Nanobody Contacts on a Basic Patch of the Head Closure Knob

A phenylalanine set among lysines and arginines is the most distinctive feature of this site on the target, the head closure knob. It offers a binder an aromatic surface, while its neighbors offer positive charge. The binder is a nanobody, a single antibody domain that reaches its target mainly through three loops, CDR1 to CDR3. All structures and rankings here are computed by a prediction model; none has been tested by experiment.

Target sequence: MRYDTLISFVKFRRGDYNAETGNYEKASPEKTVTHASVMNAGQETMRLLYGEIRQGALIVQIQGHFEQPFDRIEIAGKPYAVDQRRRLRTKETFIVSEVQ

Starting nanobody sequence: QVQLVESGGGSVQAGGSLRLSCAASGSRFRLHIRGWFRQAPGKEREGVAALNTFDDKTYYANSVKGRFTVSLDNAKNTVYLQMNSLKPEDTALYYCAAAYGNLIDVLNDYKYDYWGQGTQVTVSA

Residues are numbered sequentially along each chain. The phenylalanine is Phe12 of the target, flanked by Lys11, Arg13 and Arg14, with Lys26 close by. In the starting design, Tyr110 of CDR3 packs across this group, and Lys111 forms a salt bridge with the target's Asp71. Further along CDR3, Ile104 covers the target's Pro69 and Phe70, and Asn102 pairs backbone to backbone with its Val82. Phe54 of CDR2 lies over target residues Val82 to Arg85. This design is the first baseline.

The first mutant is F54I/D109S, in CDR2 and CDR3. It ranks better than the baseline and replaces it. Phe54 packs on target residues Val82, Asp83, Gln84 and Arg85, whereas Ile54 has no steady contact. Asp109 only grazes the target's Asn23, but Ser109 hydrogen-bonds to it. The gain may come from this polar pairing, although the two mutations are not separated.

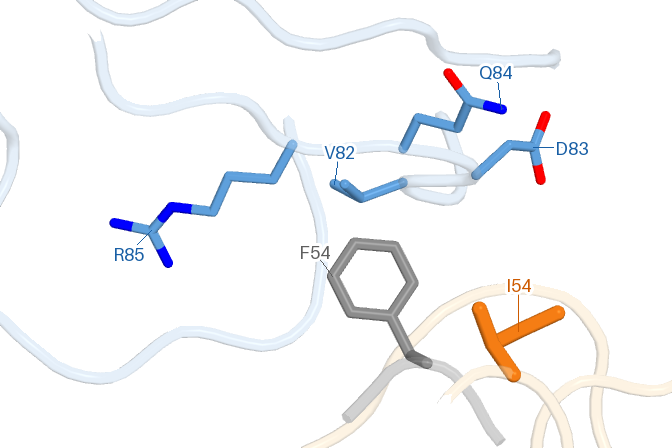
F54I, with the old side chain in gray, the new one in orange and the target's Val82, Asp83, Gln84 and Arg85 in blue. Dashes in these pictures mark polar contacts in a single prediction; a bond that most other predictions lack is treated as absent in the text.

The next mutant, F29M/S109T, changes CDR1 and CDR3. It ranks worse, so the baseline stays. Met29 still packs on the target's Arg54, and Thr109 packs on Asn23 and hydrogen-bonds to the backbone of Tyr24. Elsewhere, though, the backbones of Asn102 and Tyr110 lose hydrogen bonds to the target's Arg72 and Lys26. Those losses probably outweigh the local gains, but which mutation causes them is unclear.

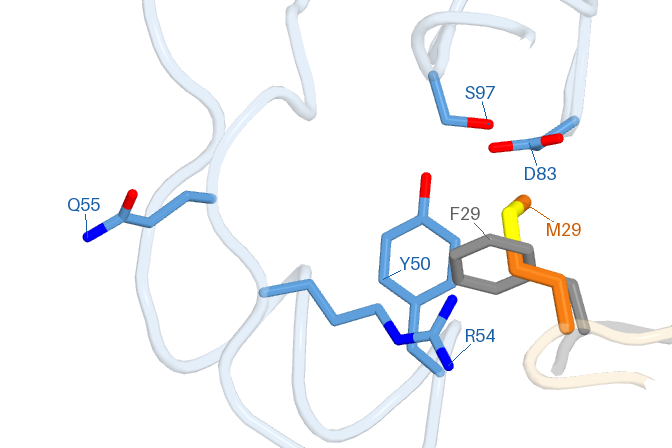
F29M beside the target's Tyr50, Arg54, Gln55, Asp83 and Ser97.

N102S/L103M alters two neighbors in CDR3. This mutant ranks far worse than the baseline. In the baseline, Asn102 bonds through its backbone to the target's Arg72 and Val82, and Leu103 packs on Phe12 and Asp71. The model cannot place the mutant reliably, so there are no new contacts to explain the drop.

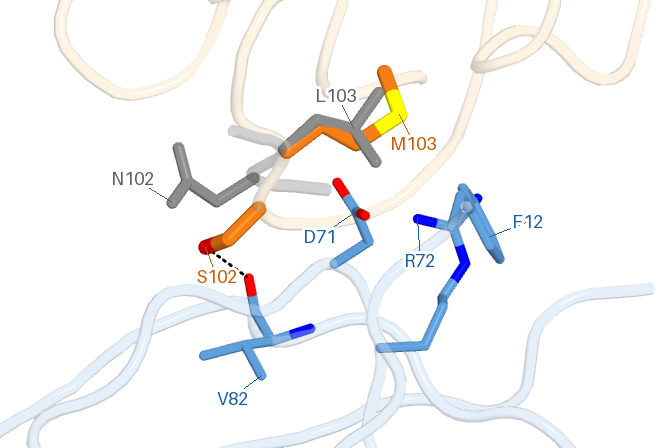
N102S and L103M near the target's Phe12, Asp71, Arg72 and Val82.

D105E/S109N also falls within CDR3. The pair is predicted to be beneficial, and the mutant becomes the baseline. Asp105 has no steady contact, while Glu105 forms a salt bridge with the target's Lys11. Asn109 packs on Asn23 and hydrogen-bonds to the backbone of Tyr24, in place of serine's bond to Asn23. The new pairing of opposite charges likely helps, but the share owed to each mutation is unknown.

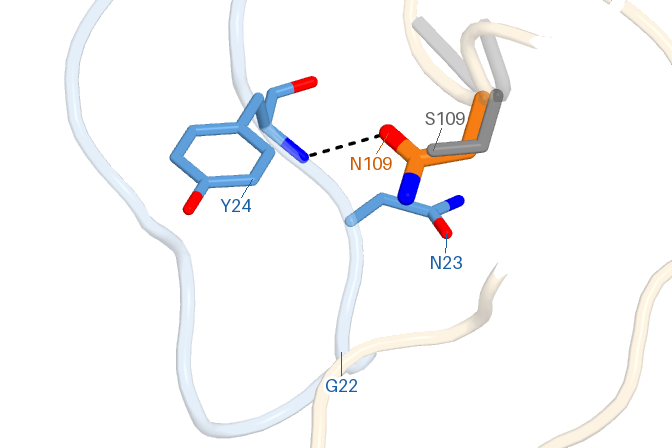
S109N beside the target's Gly22, Asn23 and Tyr24.

N109H/K111H puts two histidines into CDR3. The mutant ranks far worse. In the baseline, Lys111 packs on Phe12 and pairs its charge with Asp71, while Asn109 holds Asn23 and the backbone of Tyr24. The mutant has no dependable modelled position. Histidine is mostly uncharged at neutral pH, so it is probably a poorer partner for Asp71.

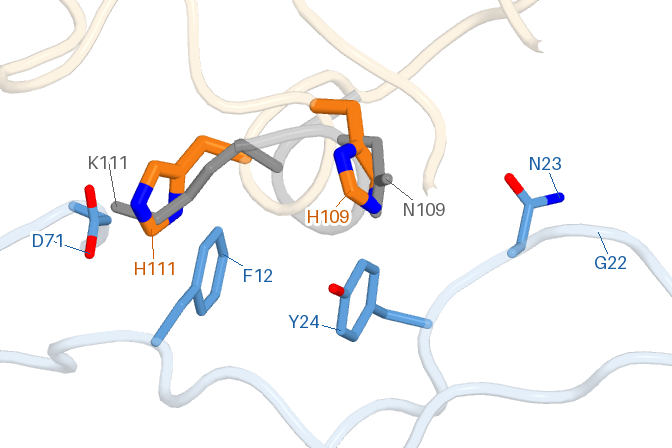
N109H and K111H near the target's Phe12, Gly22, Asn23, Tyr24 and Asp71.

I54F/I104G/N108Q/N109P combines one CDR2 mutation with three in CDR3. Together they are predicted to be strongly deleterious. Ile104 packs on the target's Lys11, Pro69 and Phe70 and bonds through its backbone to Asp71; Gly104 merely grazes Asp71. Pro109 still packs on Asn23 but loses the bond to Tyr24's backbone. Phe54 and Gln108 make only marginal contacts, with Asp83 and Arg14. Glycine has no side chain to cover Pro69 and Phe70, which may account for part of the fall.

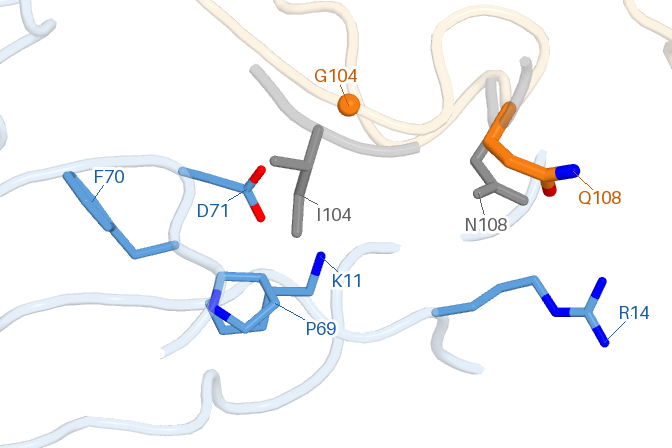
I104G and N108Q near the target's Lys11, Arg14, Pro69, Phe70 and Asp71.

F29L/G101R joins a CDR1 mutation to one in CDR3. It ranks far worse than the baseline. Phe29 packs on the target's Arg54, and Gly101 sits lightly against Arg72, Ala81, Val82 and Asp83. The model gives no trustworthy placement for the mutant. Arginine is much larger than glycine and may not fit so close to the target, though F29L could also contribute.

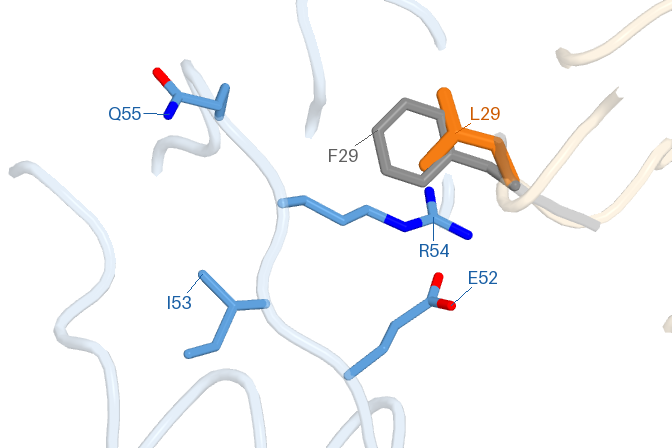
F29L, laid onto the baseline's pose, near the target's Glu52, Ile53, Arg54 and Gln55.

H32F/E105K again pairs CDR1 with CDR3. The mutant ranks far worse. His32 packs on the target's Asp83, and Glu105 forms its salt bridge with Lys11. The new contacts cannot be read with confidence. Lys105 would set positive charge against positive charge at Lys11, a likely penalty, while the effect of Phe32 remains unresolved.

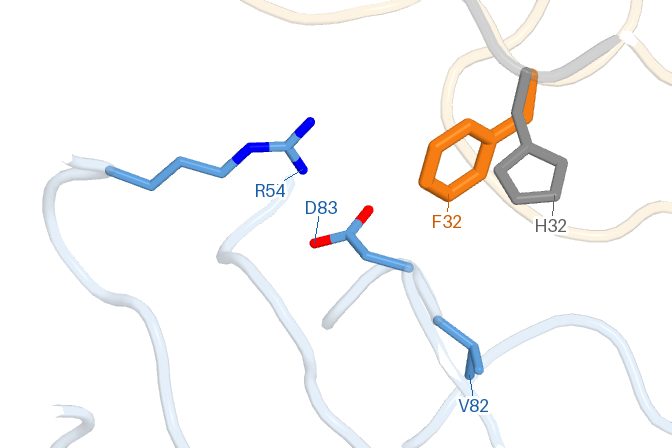
H32F, laid onto the baseline's pose, near the target's Arg54, Val82 and Asp83.

L103M/Y110F makes two conservative changes in CDR3. It is nevertheless predicted to be strongly deleterious. Met103 still packs on Phe12 and Asp71, and Phe110 still packs on Phe12, Arg13, Arg14 and Tyr24, losing only its packing on Lys26. Arg45 and Ile104 of the binder also let go of the target's Gly22 and Phe70. These small losses do not explain so large a drop.

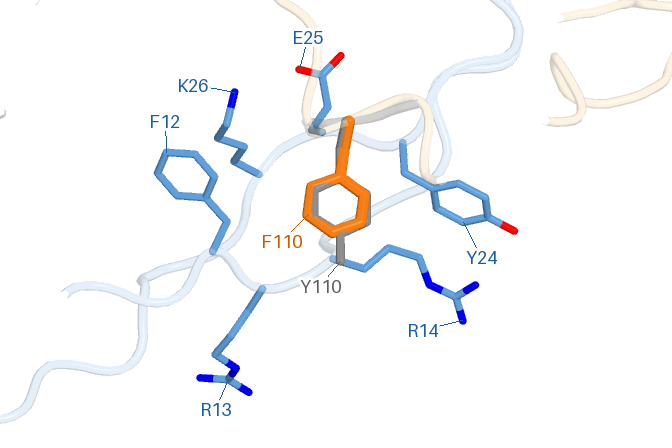
Y110F among the target's Phe12, Arg13, Arg14, Tyr24, Glu25 and Lys26.

F29S/L103R/N109H/Y110G spans CDR1 and CDR3. This mutant ranks far worse. The baseline residues pack on Arg54 (Phe29), on Phe12 and Asp71 (Leu103), on Asn23 (Asn109), and on the cluster around Phe12 (Tyr110). No reliable arrangement of the mutant emerges. Glycine at 110 removes the aromatic ring that packs on Phe12, a probable cost among four simultaneous mutations.

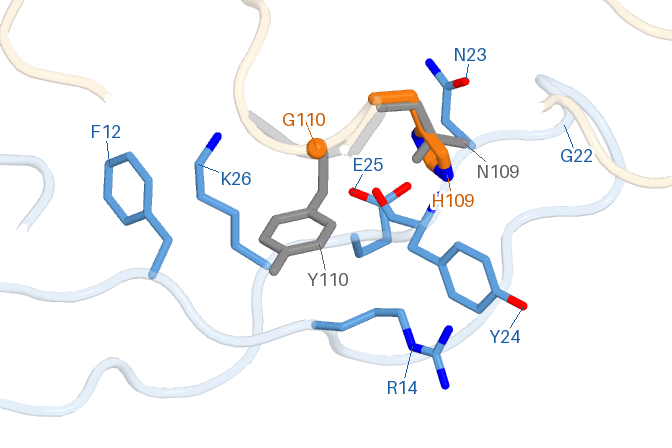
N109H and Y110G, laid onto the baseline's pose, near the target's Phe12, Arg14, Gly22, Asn23, Tyr24, Glu25 and Lys26.

H32W/Y100K/N102I/Y110K changes one CDR1 and three CDR3 positions. It too ranks far worse. His32 packs on Asp83, the backbones of Tyr100 and Asn102 bond to Arg72 and Val82, and Tyr110 packs around Phe12. The mutant's own interface is too uncertain to describe. Lys110 would bring positive charge toward Arg13, Arg14 and Lys26, which is likely unfavorable.

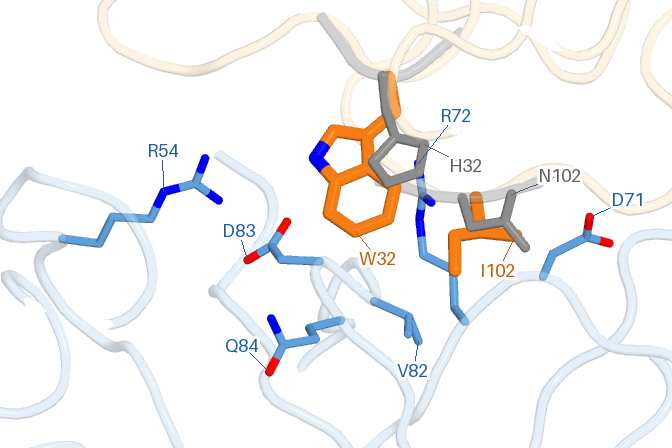
H32W and N102I, laid onto the baseline's pose, near the target's Arg54, Asp71, Arg72, Val82, Asp83 and Gln84.

I33V/Y100R/I104A/N109S has the same spread, one mutation in CDR1 and three in CDR3. It ranks better and becomes the baseline. Val33, like Ile33, has no steady contact. Arg100 gives up a backbone bond to Arg72 and hydrogen-bonds to the target's Ser97, despite lying near the like-charged Arg54. Ala104 still packs on Pro69 and Phe70 and keeps its backbone bond to Asp71. Ser109 bonds to Asn23 through both side chain and backbone, and Asn102's side chain now bonds to the backbone of Phe70. The added polar contacts probably outweigh the losses, which include Phe29's packing on Arg54.

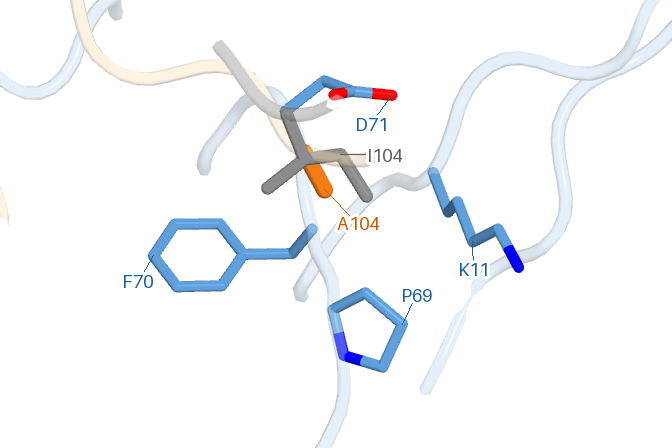
I104A near the target's Lys11, Pro69, Phe70 and Asp71.

N102L/L103Y returns to the neighboring CDR3 pair. The mutant ranks far worse. Leu102 packs on Phe70, Val82 and Arg85 but loses the bonds to Phe70's backbone and to Arg72. Tyr103 keeps Phe12 and Asp71 and even adds a hydrogen bond to Arg72. Leucine's side chain cannot hydrogen-bond as asparagine's does, which may matter more than the extra packing.

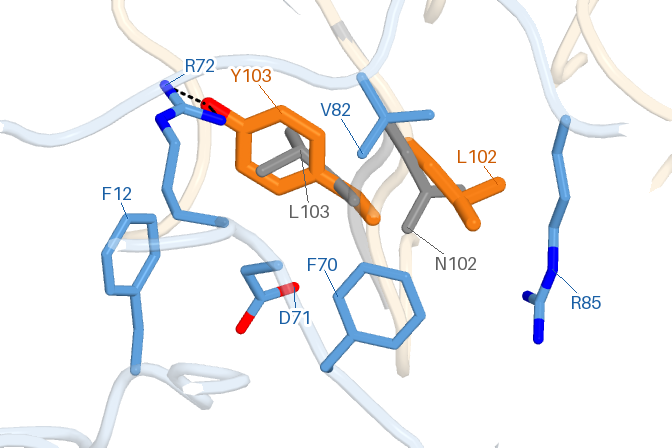
N102L and L103Y near the target's Phe12, Phe70, Asp71, Arg72, Val82 and Arg85.

I54F/A104G/E105D/S109D touches CDR2 once and CDR3 three times. The combination is predicted to be strongly deleterious. Phe54 packs on Asp83 but no longer on Val82, Gly104 loses Pro69 and Phe70, and Asp109 loses Asn23. Asp105 keeps the salt bridge with Lys11, so that pairing is not what fails. The missing side chain at 104 is one plausible cause among several.

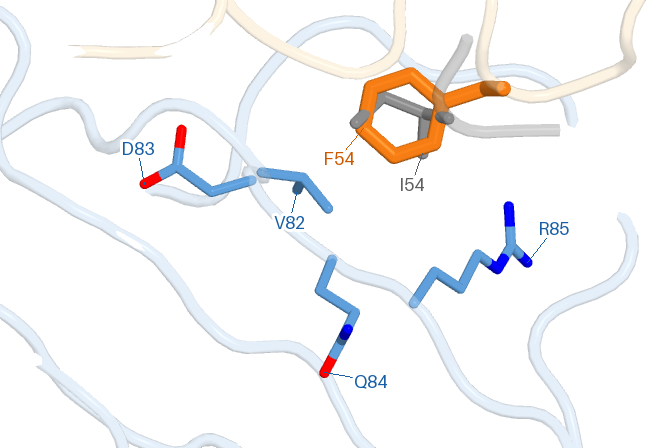
I54F beside the target's Val82, Asp83, Gln84 and Arg85.

F29L/G101A/E105L/Y110P mixes one CDR1 mutation with three in CDR3. It ranks far worse than the baseline. Tyr110 packs on Phe12, Arg13, Arg14 and Tyr24 and hydrogen-bonds to the backbones of Phe12 and Arg14, while Glu105 pairs with Lys11. The mutant's pose is unreliable. Proline lacks tyrosine's aromatic ring and hydroxyl, a likely loss, but the other mutations may add to it.

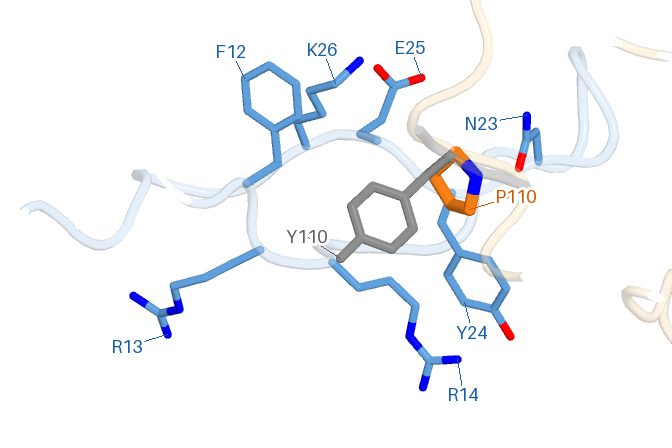
Y110P, laid onto the baseline's pose, near the target's Phe12, Arg13, Arg14, Asn23, Tyr24, Glu25 and Lys26.

D55E/A104V/E105D/S109D makes one CDR2 and three CDR3 mutations. It ranks worse, and the baseline stands. Position 55 has no steady contact before or after. Val104 keeps alanine's contacts and Asp105 keeps the salt bridge, but Asp109 loses both bonds to Asn23. Asn102 also drops its bonds to Phe70's backbone and Arg72. The lost polar contacts probably contribute, though no single mutation can be blamed.

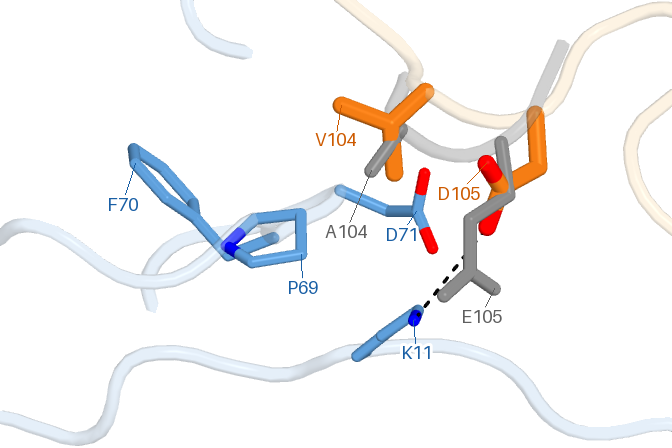
A104V and E105D near the target's Lys11, Pro69, Phe70 and Asp71.

The best design is therefore the I33V/Y100R/I104A/N109S mutant. It ranks far better than the starting design, from which it differs by I33V, F54I, Y100R, I104A, D105E and D109S.

Best nanobody sequence: QVQLVESGGGSVQAGGSLRLSCAASGSRFRLHVRGWFRQAPGKEREGVAALNTIDDKTYYANSVKGRFTVSLDNAKNTVYLQMNSLKPEDTALYYCAAARGNLAEVLNSYKYDYWGQGTQVTVSA

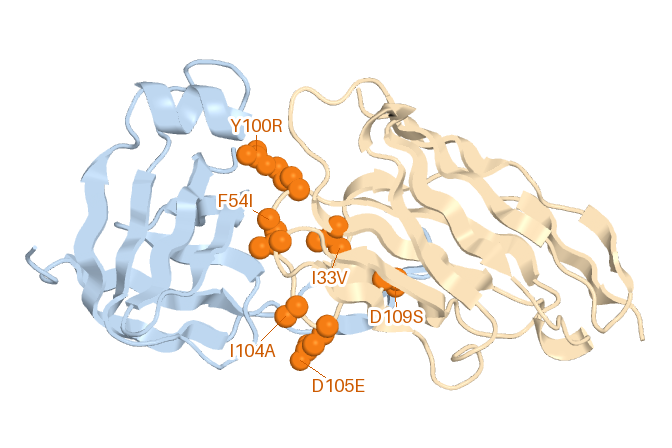
The whole complex, with the target in pale blue, the nanobody in pale orange and the side chains that differ from the start as orange spheres.

The predictions favor a binder that meets this target mainly through CDR3. Every mutant carries at least two mutations, so these lessons are tendencies, not proofs. Position 110 favors tyrosine against Phe12 and its basic neighbors; phenylalanine, glycine, lysine and proline all appear only in mutants that rank far worse. Position 111 favors lysine, facing Asp71. Position 105 favors an acid opposite Lys11: glutamate is in the best design, aspartate keeps the salt bridge, and lysine and leucine occur only in failing combinations. Position 104 wants a small hydrophobic side chain over Pro69 and Phe70, and glycine is best avoided.

Asparagine at 102 and leucine at 103 are favored, since every mutant that changes them ranks far worse. Position 109 suits serine or asparagine near Asn23, while aspartate there makes no steady contact in either later mutant that carries it. Arginine at 100 accompanies a gain and reaches Ser97. Glycine at 101 and histidine at 32 are safest left alone, though neither is tested in isolation. Above all, the predictions warn against placing new positive charge beside the target's lysines and arginines without a polar or acidic partner, and against trading polar contacts for bulk.